# An Antibody Fv on a VapB Family Antitoxin

The surface this antibody covers runs along a helix and into the loop and tail beyond it. The helix presents basic side chains beside a hydrophobic patch of phenylalanine and methionine, while the loop and tail mix acidic and nonpolar residues. The target is a type II toxin-antitoxin system VapB family antitoxin from Streptomycetaceae.

Target sequence: MSRTVIDLDDEATAELMGIYNVKSKAAAVRRAMDEAVKLHRRMAFMDAIDSGEIDLTYDASSPPVPLTER

Starting Fv: VH: EVQLVQSGAEVKKPGESLKISCKGSGYTFTDYLIGWVRQMPGKGLEWMGIILPVKNAKRYSPSFQGQVTISADKSITTAYLQWSSLKASDTAMYYCARIDPADLSKPFDLWGQGTLVTVSS VL: DIVMTQTPLSSPVTLGQPASISCRSSQSLVDRHGINSLSWLQQRPGQPPRLLIYEASNRFSGVPDRFSGSGAGTDFTLKISRVEAEDVGVYYCMQSRGLPFTFGGGTKVEIK

Computed backbone of the complex, before any changes:
Amino acid sequence: MSRTVIDLDDEATAELMGIYNVKSKAAAVRRAMDEAVKLHRRMAFMDAIDSGEIDLTYDASSPPVPLTER
Amino acid sequence: EVQLVQSGAEVKKPGESLKISCKGSGYTFTDYLIGWVRQMPGKGLEWMGIILPVKNAKRYSPSFQGQVTISADKSITTAYLQWSSLKASDTAMYYCARIDPADLSKPFDLWGQGTLVTVSS
Amino acid sequence: DIVMTQTPLSSPVTLGQPASISCRSSQSLVDRHGINSLSWLQQRPGQPPRLLIYEASNRFSGVPDRFSGSGAGTDFTLKISRVEAEDVGVYYCMQSRGLPFTFGGGTKVEIK
Repeated sequence: MSRTVIDLDDEATAELMGIYNVKSKAAAVRRAMDEAVKLHRRMAFMDAIDSGEIDLTYDASSPPVPLTER
Repeated sequence: EVQLVQSGAEVKKPGESLKISCKGSGYTFTDYLIGWVRQMPGKGLEWMGIILPVKNAKRYSPSFQGQVTISADKSITTAYLQWSSLKASDTAMYYCARIDPADLSKPFDLWGQGTLVTVSS
Repeated sequence: DIVMTQTPLSSPVTLGQPASISCRSSQSLVDRHGINSLSWLQQRPGQPPRLLIYEASNRFSGVPDRFSGSGAGTDFTLKISRVEAEDVGVYYCMQSRGLPFTFGGGTKVEIK
């Protein structure tokens, strides 16, 4: 975990504190960063399913399907 | 109160059908995979398969392919595990657990309470 | 399938003493980013499993710091620095590097 100094949008930060029901700007920002990264990763996983890059269909002759190098 | 709540214990006879459920609440159900895990009496954990309910995309463990059906109804945030004809060897505890596809290196961060299925003559 | 081998099968421990559990995988669990997709689960008597450790060494939320994980590649260890009565149960390693997901055979920790 690293520390850095940033200028925050006070209105957006206060709104995030309400959305996540947290008491601090730091908690709100950490939660928002986490949620944004997760959203993009979930969308990428869904796209990989749709494109066939990740194939969940069964094939008993196939080696294990790698999941965690996306 | 993020939770997975499973249907109650079942006592069945060989040859009967069964469908057990796993209802997710307190989180966005359609964002997650749901996995099923079997634990035979006194034994370890066995992964049975997973489903991505939003896409109806599913994969079974080779040991369970053709033995069970995994399904989901995302409109009621529920996943299912189903047998068309139970055998005595299906007697076990069955768990559901979720996996965030955004974080596949942190699997099964939430578990259901388990459904005990007993199949006996 | 990736085979997960746990030792010991049983670990009787005096209260307050350390416990150590080993897990080996039949192939590497590390990805190109250096992340090991190895998790440890705890199953207390009569309860469902719960996640303890993920990515080999990260404690899940609410897990006491007496639990620690280490290792990489194919060789992993779970340690309990001071065993408490509530730590009695069965511990499983699990890989999520690829499908099918696979578990170790379990290690029973009990108070002697």

All structures and binding outcomes here are computational estimates, and none has been measured. Binder residues are marked HC or LC for the heavy or light chain, and unmarked residues belong to the target. Numbering is sequential along each chain and follows no antibody scheme. The baseline is the best design so far, initially the starting Fv.

## The helix face and the acidic tail

Trial 1 changes HC Asp31 to Leu and HC Val54 to Ala. The aspartate forms a salt bridge with Arg42, and the valine rests against Met46. This variant may well bind the target more tightly than the starting Fv, and it becomes the baseline.

HC Leu31 lies against both Leu39 and Arg42, while HC Ala54 still reaches Met46. Arg42 also gains contacts with HC Tyr32 and HC Pro101, although HC Arg59 loses a hydrogen bond to the Asp55 backbone. Since HC Asp100 already pairs with Arg42, a second acid may be dispensable, but neither replacement can be credited separately.

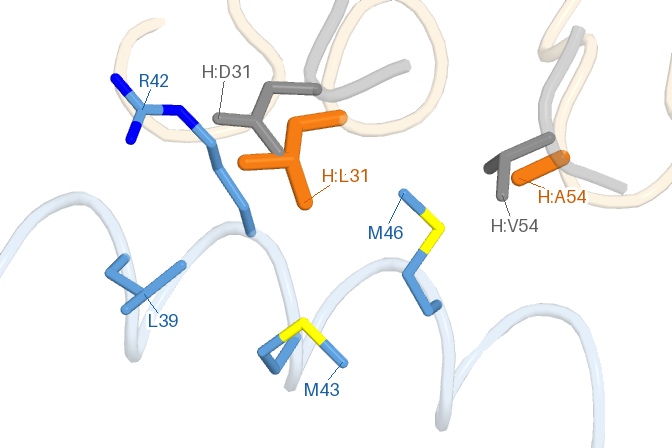
HC Asp31 to Leu and HC Val54 to Ala beside Leu39, Arg42, Met43 and Met46, with old side chains gray, new ones orange and target residues blue. These views use one predicted model apiece and draw its polar contacts as dashes; a bond that most other predictions lack is treated as absent in the text.

Trial 2 changes HC Tyr32 to Phe and LC Arg32 to Ser. The tyrosine hydrogen-bonds to Arg42, and the arginine only grazes Glu69. The pair is expected to strengthen the complex, and both replacements are kept. HC Phe32 lies against Arg42, and LC Ser32 hydrogen-bonds to Glu69 through both backbone and side chain. The gain could come from either site: aromatic rings pack well against arginine, and a short polar residue may meet the tail more closely than a long one.

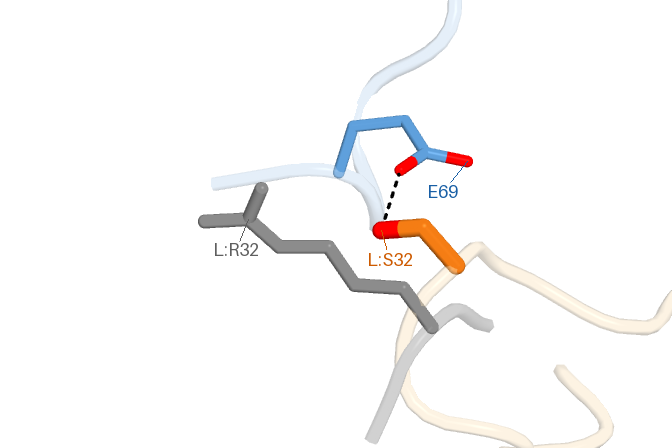
LC Arg32 to Ser beside Glu69.

Trial 3 changes HC Pro101 to Phe and HC Ala102 to Gly in the third heavy-chain binding loop, CDR-H3. The proline touches Arg42 and Phe45, the alanine Lys38 and Arg41. Relative to the baseline, the pair seems in the model to disfavor complex formation and is dropped. HC Phe101 additionally reaches Met46, but HC Gly102 hardly meets the helix, and HC Leu31, HC Phe32 and HC Ala54 each lose a contact. Despite some gains elsewhere, a bulky ring next to a flexible glycine may unsettle the fit.

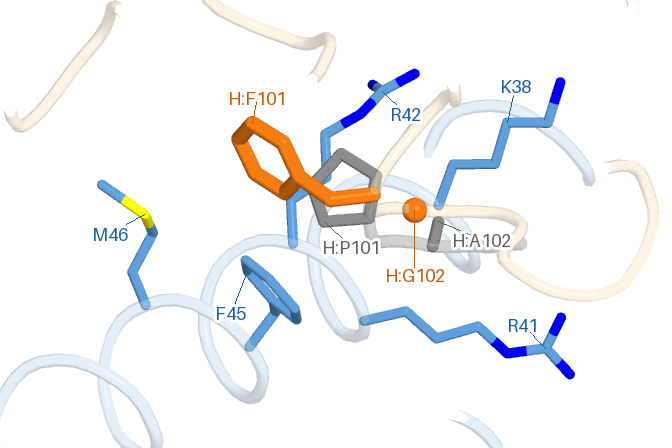
HC Pro101 to Phe and HC Ala102 to Gly with Lys38, Arg41, Arg42, Phe45 and Met46.

## Along the tail

Trial 4 changes LC His33 to Asn and LC Arg97 to Leu. The histidine brushes Glu69, while the arginine forms a salt bridge with it and a backbone hydrogen bond with Leu67. Adding these replacements should make predicted binding about the same, so the baseline stands. LC Asn33 and LC Leu97 only skim the tail, and LC Ser32 loses its backbone bond to Glu69. These polar links apparently contribute little.

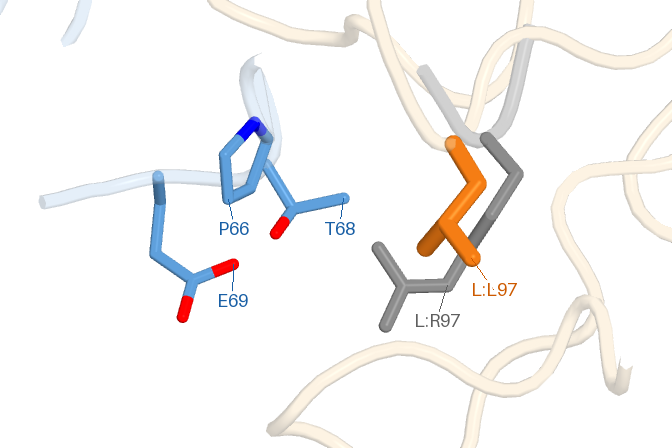
LC Arg97 to Leu near Pro66, Thr68 and Glu69.

Trial 5 changes HC Leu104 to Met and LC His33 to Glu. The leucine sits against Leu67, and the histidine lies at the edge of Glu69. With these replacements, the modelled complex stays about as stable as before, and neither is kept. HC Met104 extends to Thr68, and LC Glu33 meets Arg70. Extra contact with a possibly mobile chain end may be worth little.

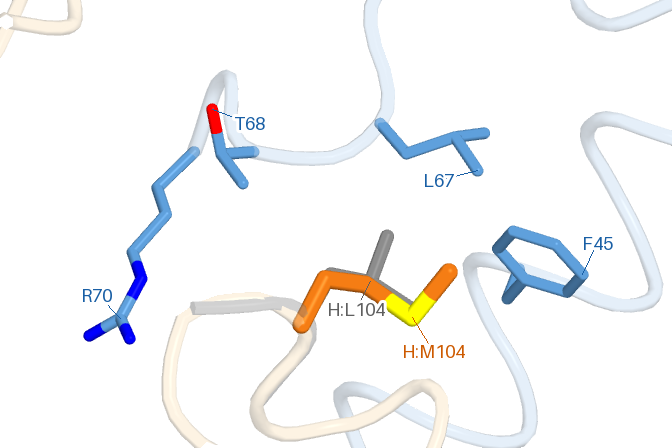
HC Leu104 to Met with Phe45, Leu67, Thr68 and Arg70.

Trial 6 changes LC Ser32 to Tyr and LC Gly98 to Tyr. The serine hydrogen-bonds to Glu69, and the glycine passes lightly over Val65, Pro66 and Leu67. In the presence of both tyrosines, computed binding appears essentially unaffected, and the baseline stays. LC Tyr98 covers Pro64 through Pro66, while LC Tyr32 touches Glu69 without hydrogen bonds. The gain and loss may cancel, or both may be minor.

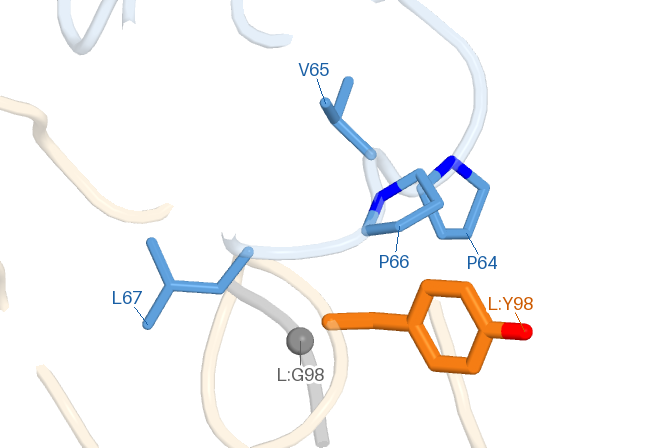
LC Gly98 to Tyr alongside Pro64, Val65, Pro66 and Leu67.

Trial 7 changes LC Pro100 to Gln and LC Phe101 to Tyr. The proline has no lasting contact with the target, and the phenylalanine touches Leu67. By prediction, this variant may well bind more tightly than the baseline, and both replacements are carried forward.

The new side chains hardly explain the result: LC Gln100 just brushes Ala60, and LC Tyr101 has no consistent partner. The binding geometry shifts, however. HC Arg59 now hydrogen-bonds to the backbones of Asp55 and Leu56, and HC Ala102 reaches Arg42, while HC Leu104 and LC Ser32 lose their links to the tail. The benefit may be indirect, through better seating of the heavy chain.

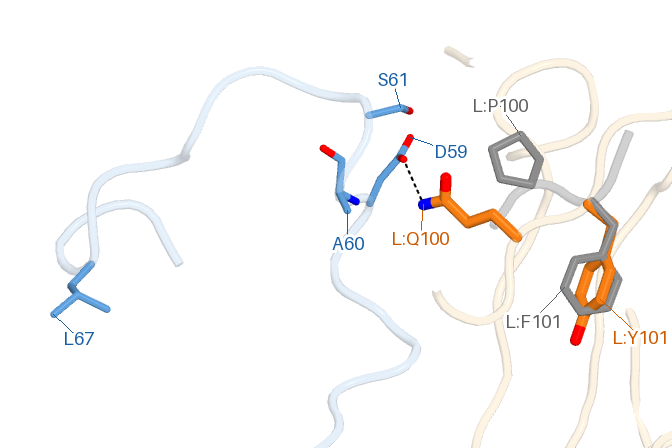
LC Pro100 to Gln and LC Phe101 to Tyr with Asp59, Ala60, Ser61 and Leu67.

## The basic stretch of the helix

Trial 8 changes HC Thr30 to Leu and HC Ala102 to Trp. The threonine scarcely reaches Met46, whereas the alanine nestles among Lys38, Arg41 and Arg42. The pair is expected to weaken the complex greatly and is rejected. No reliable bound arrangement emerges, so the new contacts are unknown. Tryptophan may be too large for a space that suits a methyl group, though its effect is not isolated.

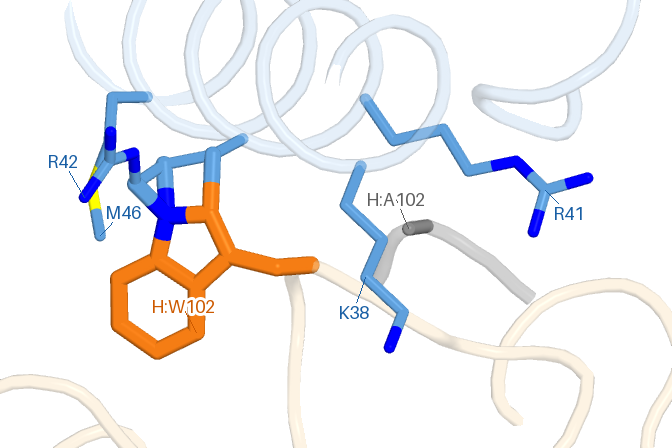
HC Ala102 to Trp with Lys38, Arg41, Arg42 and Met46.

Trial 9 changes HC Leu31 to Phe and LC Arg97 to Leu. The leucine touches Leu39 and Arg42, and the arginine by now has no stable partner. Relative to the baseline, the pair seems to leave modelled complex formation about the same and is not adopted. HC Phe31 adds Met43, HC Ala102 loses Arg42, and LC Leu97 remains disengaged. HC position 31 apparently has room for a ring without needing one.

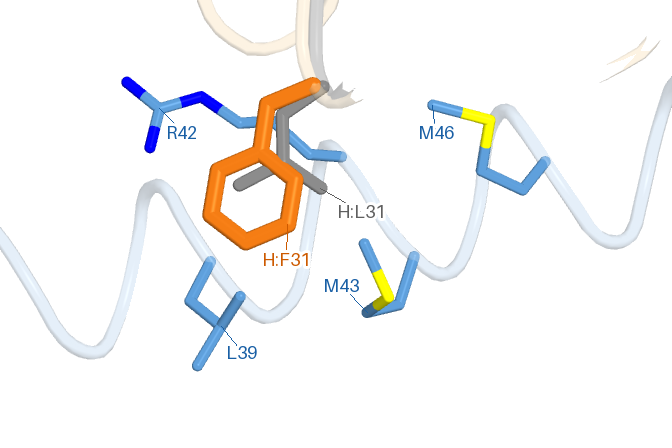
HC Leu31 to Phe beside Leu39, Arg42, Met43 and Met46.

## The hydrophobic patch and adjoining loop

Trial 10 changes HC Leu52 to Ile and HC Pro101 to Thr. The leucine covers Phe45, Met46 and Ile49, and the proline spans Arg42 and Phe45. Adding the pair should make predicted binding weaker, so it is set aside. HC Ile52 keeps those partners and adds Leu56, but HC Thr101 holds only Phe45. The binder shifts, losing packing between HC Leu31 and Leu39, HC Phe32 and Arg42, and HC Lys55 and Asp50. Loss of proline's rigidity is a plausible cause, though isoleucine's different branching may contribute.

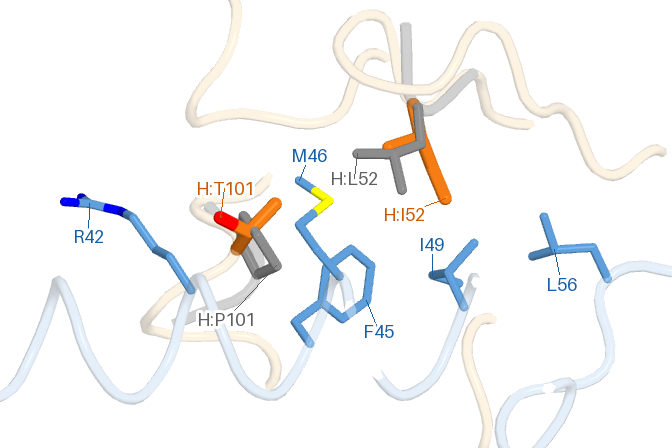
HC Leu52 to Ile and HC Pro101 to Thr with Arg42, Phe45, Met46, Ile49 and Leu56.

Trial 11 changes HC Phe32 to Leu and HC Leu33 to His. The old residues lean on Arg42 and Phe45, respectively. Owing to these replacements, the modelled complex weakens sharply, and the baseline is retained. Both new residues keep those partners, and HC His33 also meets Leu56, yet contacts elsewhere with Leu39, Arg42 and Asp50 disappear. Burying a polar imidazole against the hydrophobic patch may be costly, as may removing the ring beside Arg42.

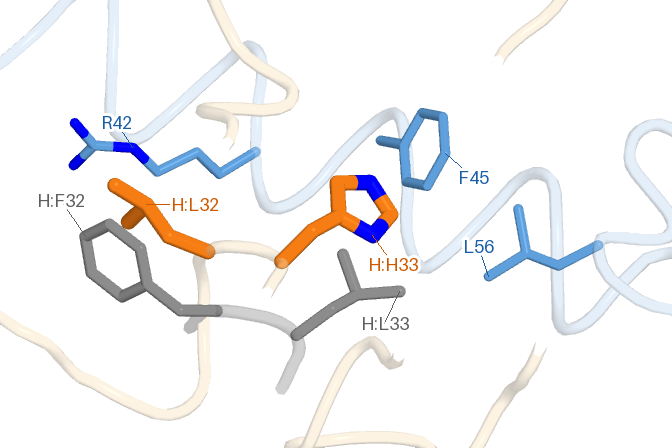
HC Phe32 to Leu and HC Leu33 to His with Arg42, Phe45 and Leu56.

Trial 12 changes HC Leu52 to Phe and HC Arg59 to Met. The leucine sits on the hydrophobic patch, and the arginine hydrogen-bonds to the Asp55 and Leu56 backbones. In the presence of the pair, computed binding appears diminished, and neither replacement is kept. HC Phe52 touches the same patch, and HC Met59 meets Leu56 and Pro64, but the binder shifts and loses contacts with Leu39 and Met46 elsewhere. A methionine side chain cannot donate arginine's hydrogen bonds, which may explain the loss along with crowding by the ring.

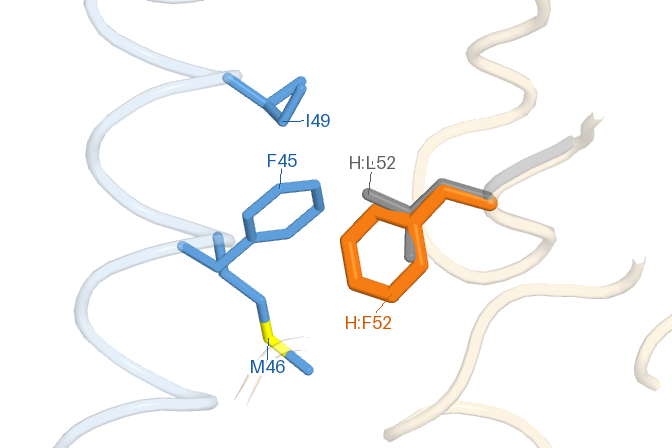
HC Leu52 to Phe with Phe45, Met46 and Ile49, the old binder superimposed on the new pose.

Trial 13 changes HC Arg59 to Phe and HC Ala102 to Asp. The arginine holds the loop backbone, and the alanine touches Lys38, Arg41 and Arg42. By prediction, this variant may well bind far less tightly than the baseline, and it is discarded. Its placement on the target is too uncertain to assign contacts. Although aspartate complements the basic cluster in charge, stripping its water in a tight space may cost too much, and phenylalanine cannot supply the loop's hydrogen bonds.

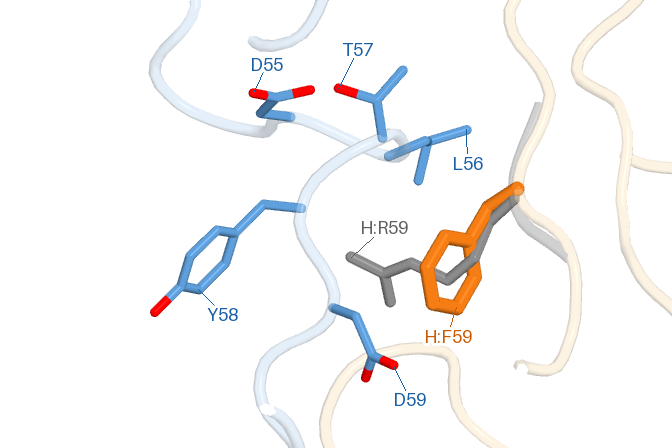
HC Arg59 to Phe beside Asp55 through Asp59, the variant superimposed on the baseline pose.

## Around Arg42 and Ala60

Trial 14 changes HC Pro101 to Phe and LC Gln100 to Ser. The proline contacts Arg42 and Phe45, and the glutamine grazes Ala60. The pair is expected to weaken the complex and is dropped. LC Ser100 finds no regular partner. HC Phe101 again reaches Met46, but the binder shifts, and HC Leu31, HC Phe32 and HC Leu33 each lose a helix contact. The resemblance to trial 3 suggests that the ring displaces the neighboring CDR-H1 loop.

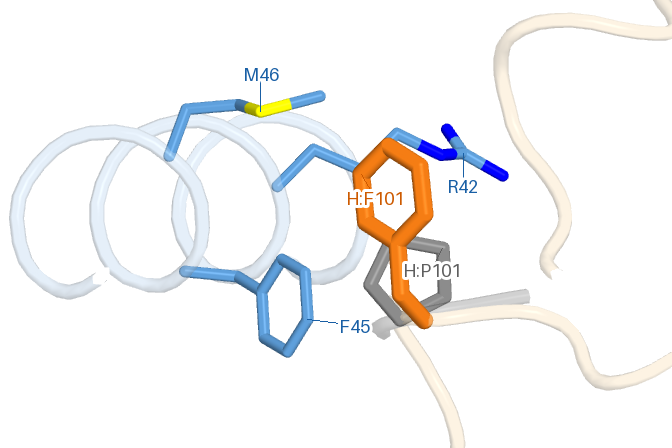
HC Pro101 to Phe with Arg42, Phe45 and Met46.

Trial 15 changes HC Leu31 to Glu and LC Gln100 to Arg. The leucine rests on Leu39 and Arg42, and the glutamine lightly touches Ala60. Relative to the baseline, the pair seems to leave predicted complex formation largely unaffected and is not kept. HC Glu31 trades Leu39 for a salt bridge with Arg42, and LC Arg100 hydrogen-bonds to the Tyr58 backbone. These polar gains may offset lost packing, including that of HC Ala57 on Leu56 and HC Ala102 on Arg42.

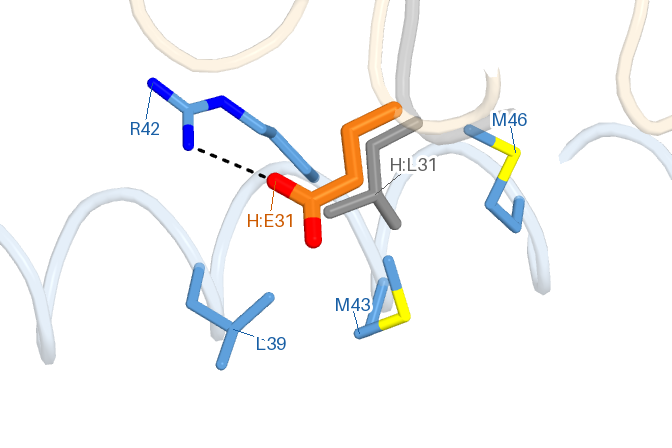
HC Leu31 to Glu beside Leu39, Arg42, Met43 and Met46.

Trial 16 changes HC Ala102 to Ser and LC Gln100 to Arg. The alanine sits among Lys38, Arg41 and Arg42, with the glutamine at the fringe of Ala60. Adding the pair should make little difference to predicted binding, and the baseline holds. HC Ser102 keeps Lys38 and Arg41 but loses Arg42, while LC Arg100 bonds to the Tyr58 backbone and lies against Ala60. Serine is probably tolerated because it is close to alanine in size, although the arginine could mask a small cost.

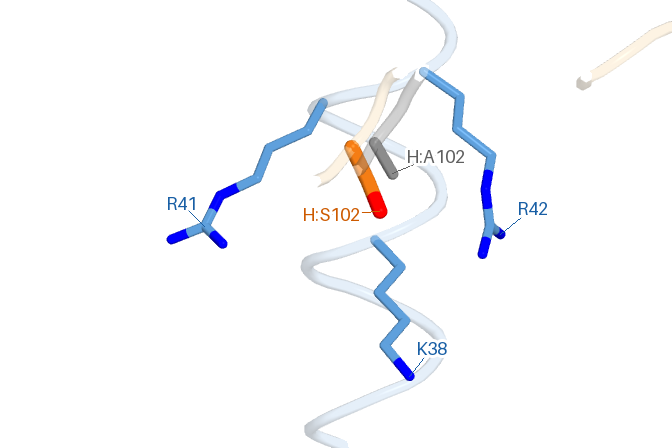
HC Ala102 to Ser with Lys38, Arg41 and Arg42.

## The interface as a whole

The best design is that of trial 7. It carries HC Asp31 to Leu, HC Tyr32 to Phe, HC Val54 to Ala, LC Arg32 to Ser, LC Pro100 to Gln and LC Phe101 to Tyr. It is predicted to bind far better than the starting Fv, with moderate confidence in the modelled interface.

Final Fv: VH: EVQLVQSGAEVKKPGESLKISCKGSGYTFTLFLIGWVRQMPGKGLEWMGIILPAKNAKRYSPSFQGQVTISADKSITTAYLQWSSLKASDTAMYYCARIDPADLSKPFDLWGQGTLVTVSS VL: DIVMTQTPLSSPVTLGQPASISCRSSQSLVDSHGINSLSWLQQRPGQPPRLLIYEASNRFSGVPDRFSGSGAGTDFTLKISRVEAEDVGVYYCMQSRGLQYTFGGGTKVEIK

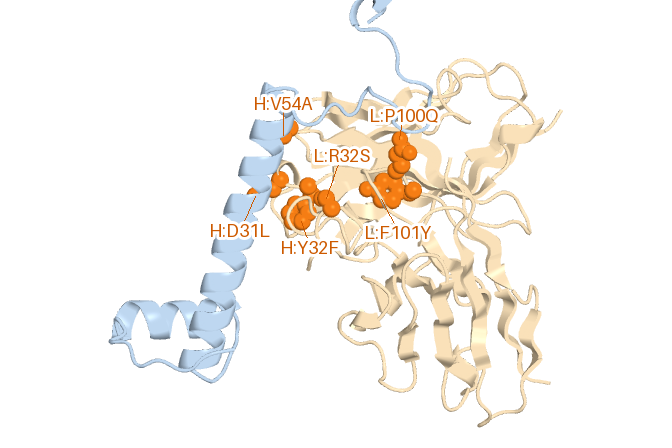
The final complex, with the target pale blue, the binder pale orange and side chains that differ from the start as orange spheres.

The predictions favor a binder whose heavy chain grips the helix and adjoining loop, although paired replacements make each positional preference an inference. Around Arg42, they favor a ring at HC Phe32, a compact, rigid HC Pro101 and a small, neutral side chain such as HC Ala102, alongside the untested salt bridge from HC Asp100. HC position 31 is more permissive, accepting Leu, Phe or Glu in the combinations tried. The patch of Phe45, Met46 and Ile49 suits aliphatic partners, here HC Leu33, HC Leu52, HC Ala54 and LC Leu99. Beyond it, HC Lys55 pairs with Asp50, and HC Arg59 supplies hydrogen bonds to the loop backbone. LC Gln100 and LC Tyr101 together appear to support this seating.

The predictions disfavor variants that put bulk at HC positions 101 or 102, an acid at HC position 102, histidine at HC position 33 or a nonpolar residue at HC position 59. Extra packing on the tail brings no clear predicted gain, and a new contact seems of little use when it loosens the fit along the helix.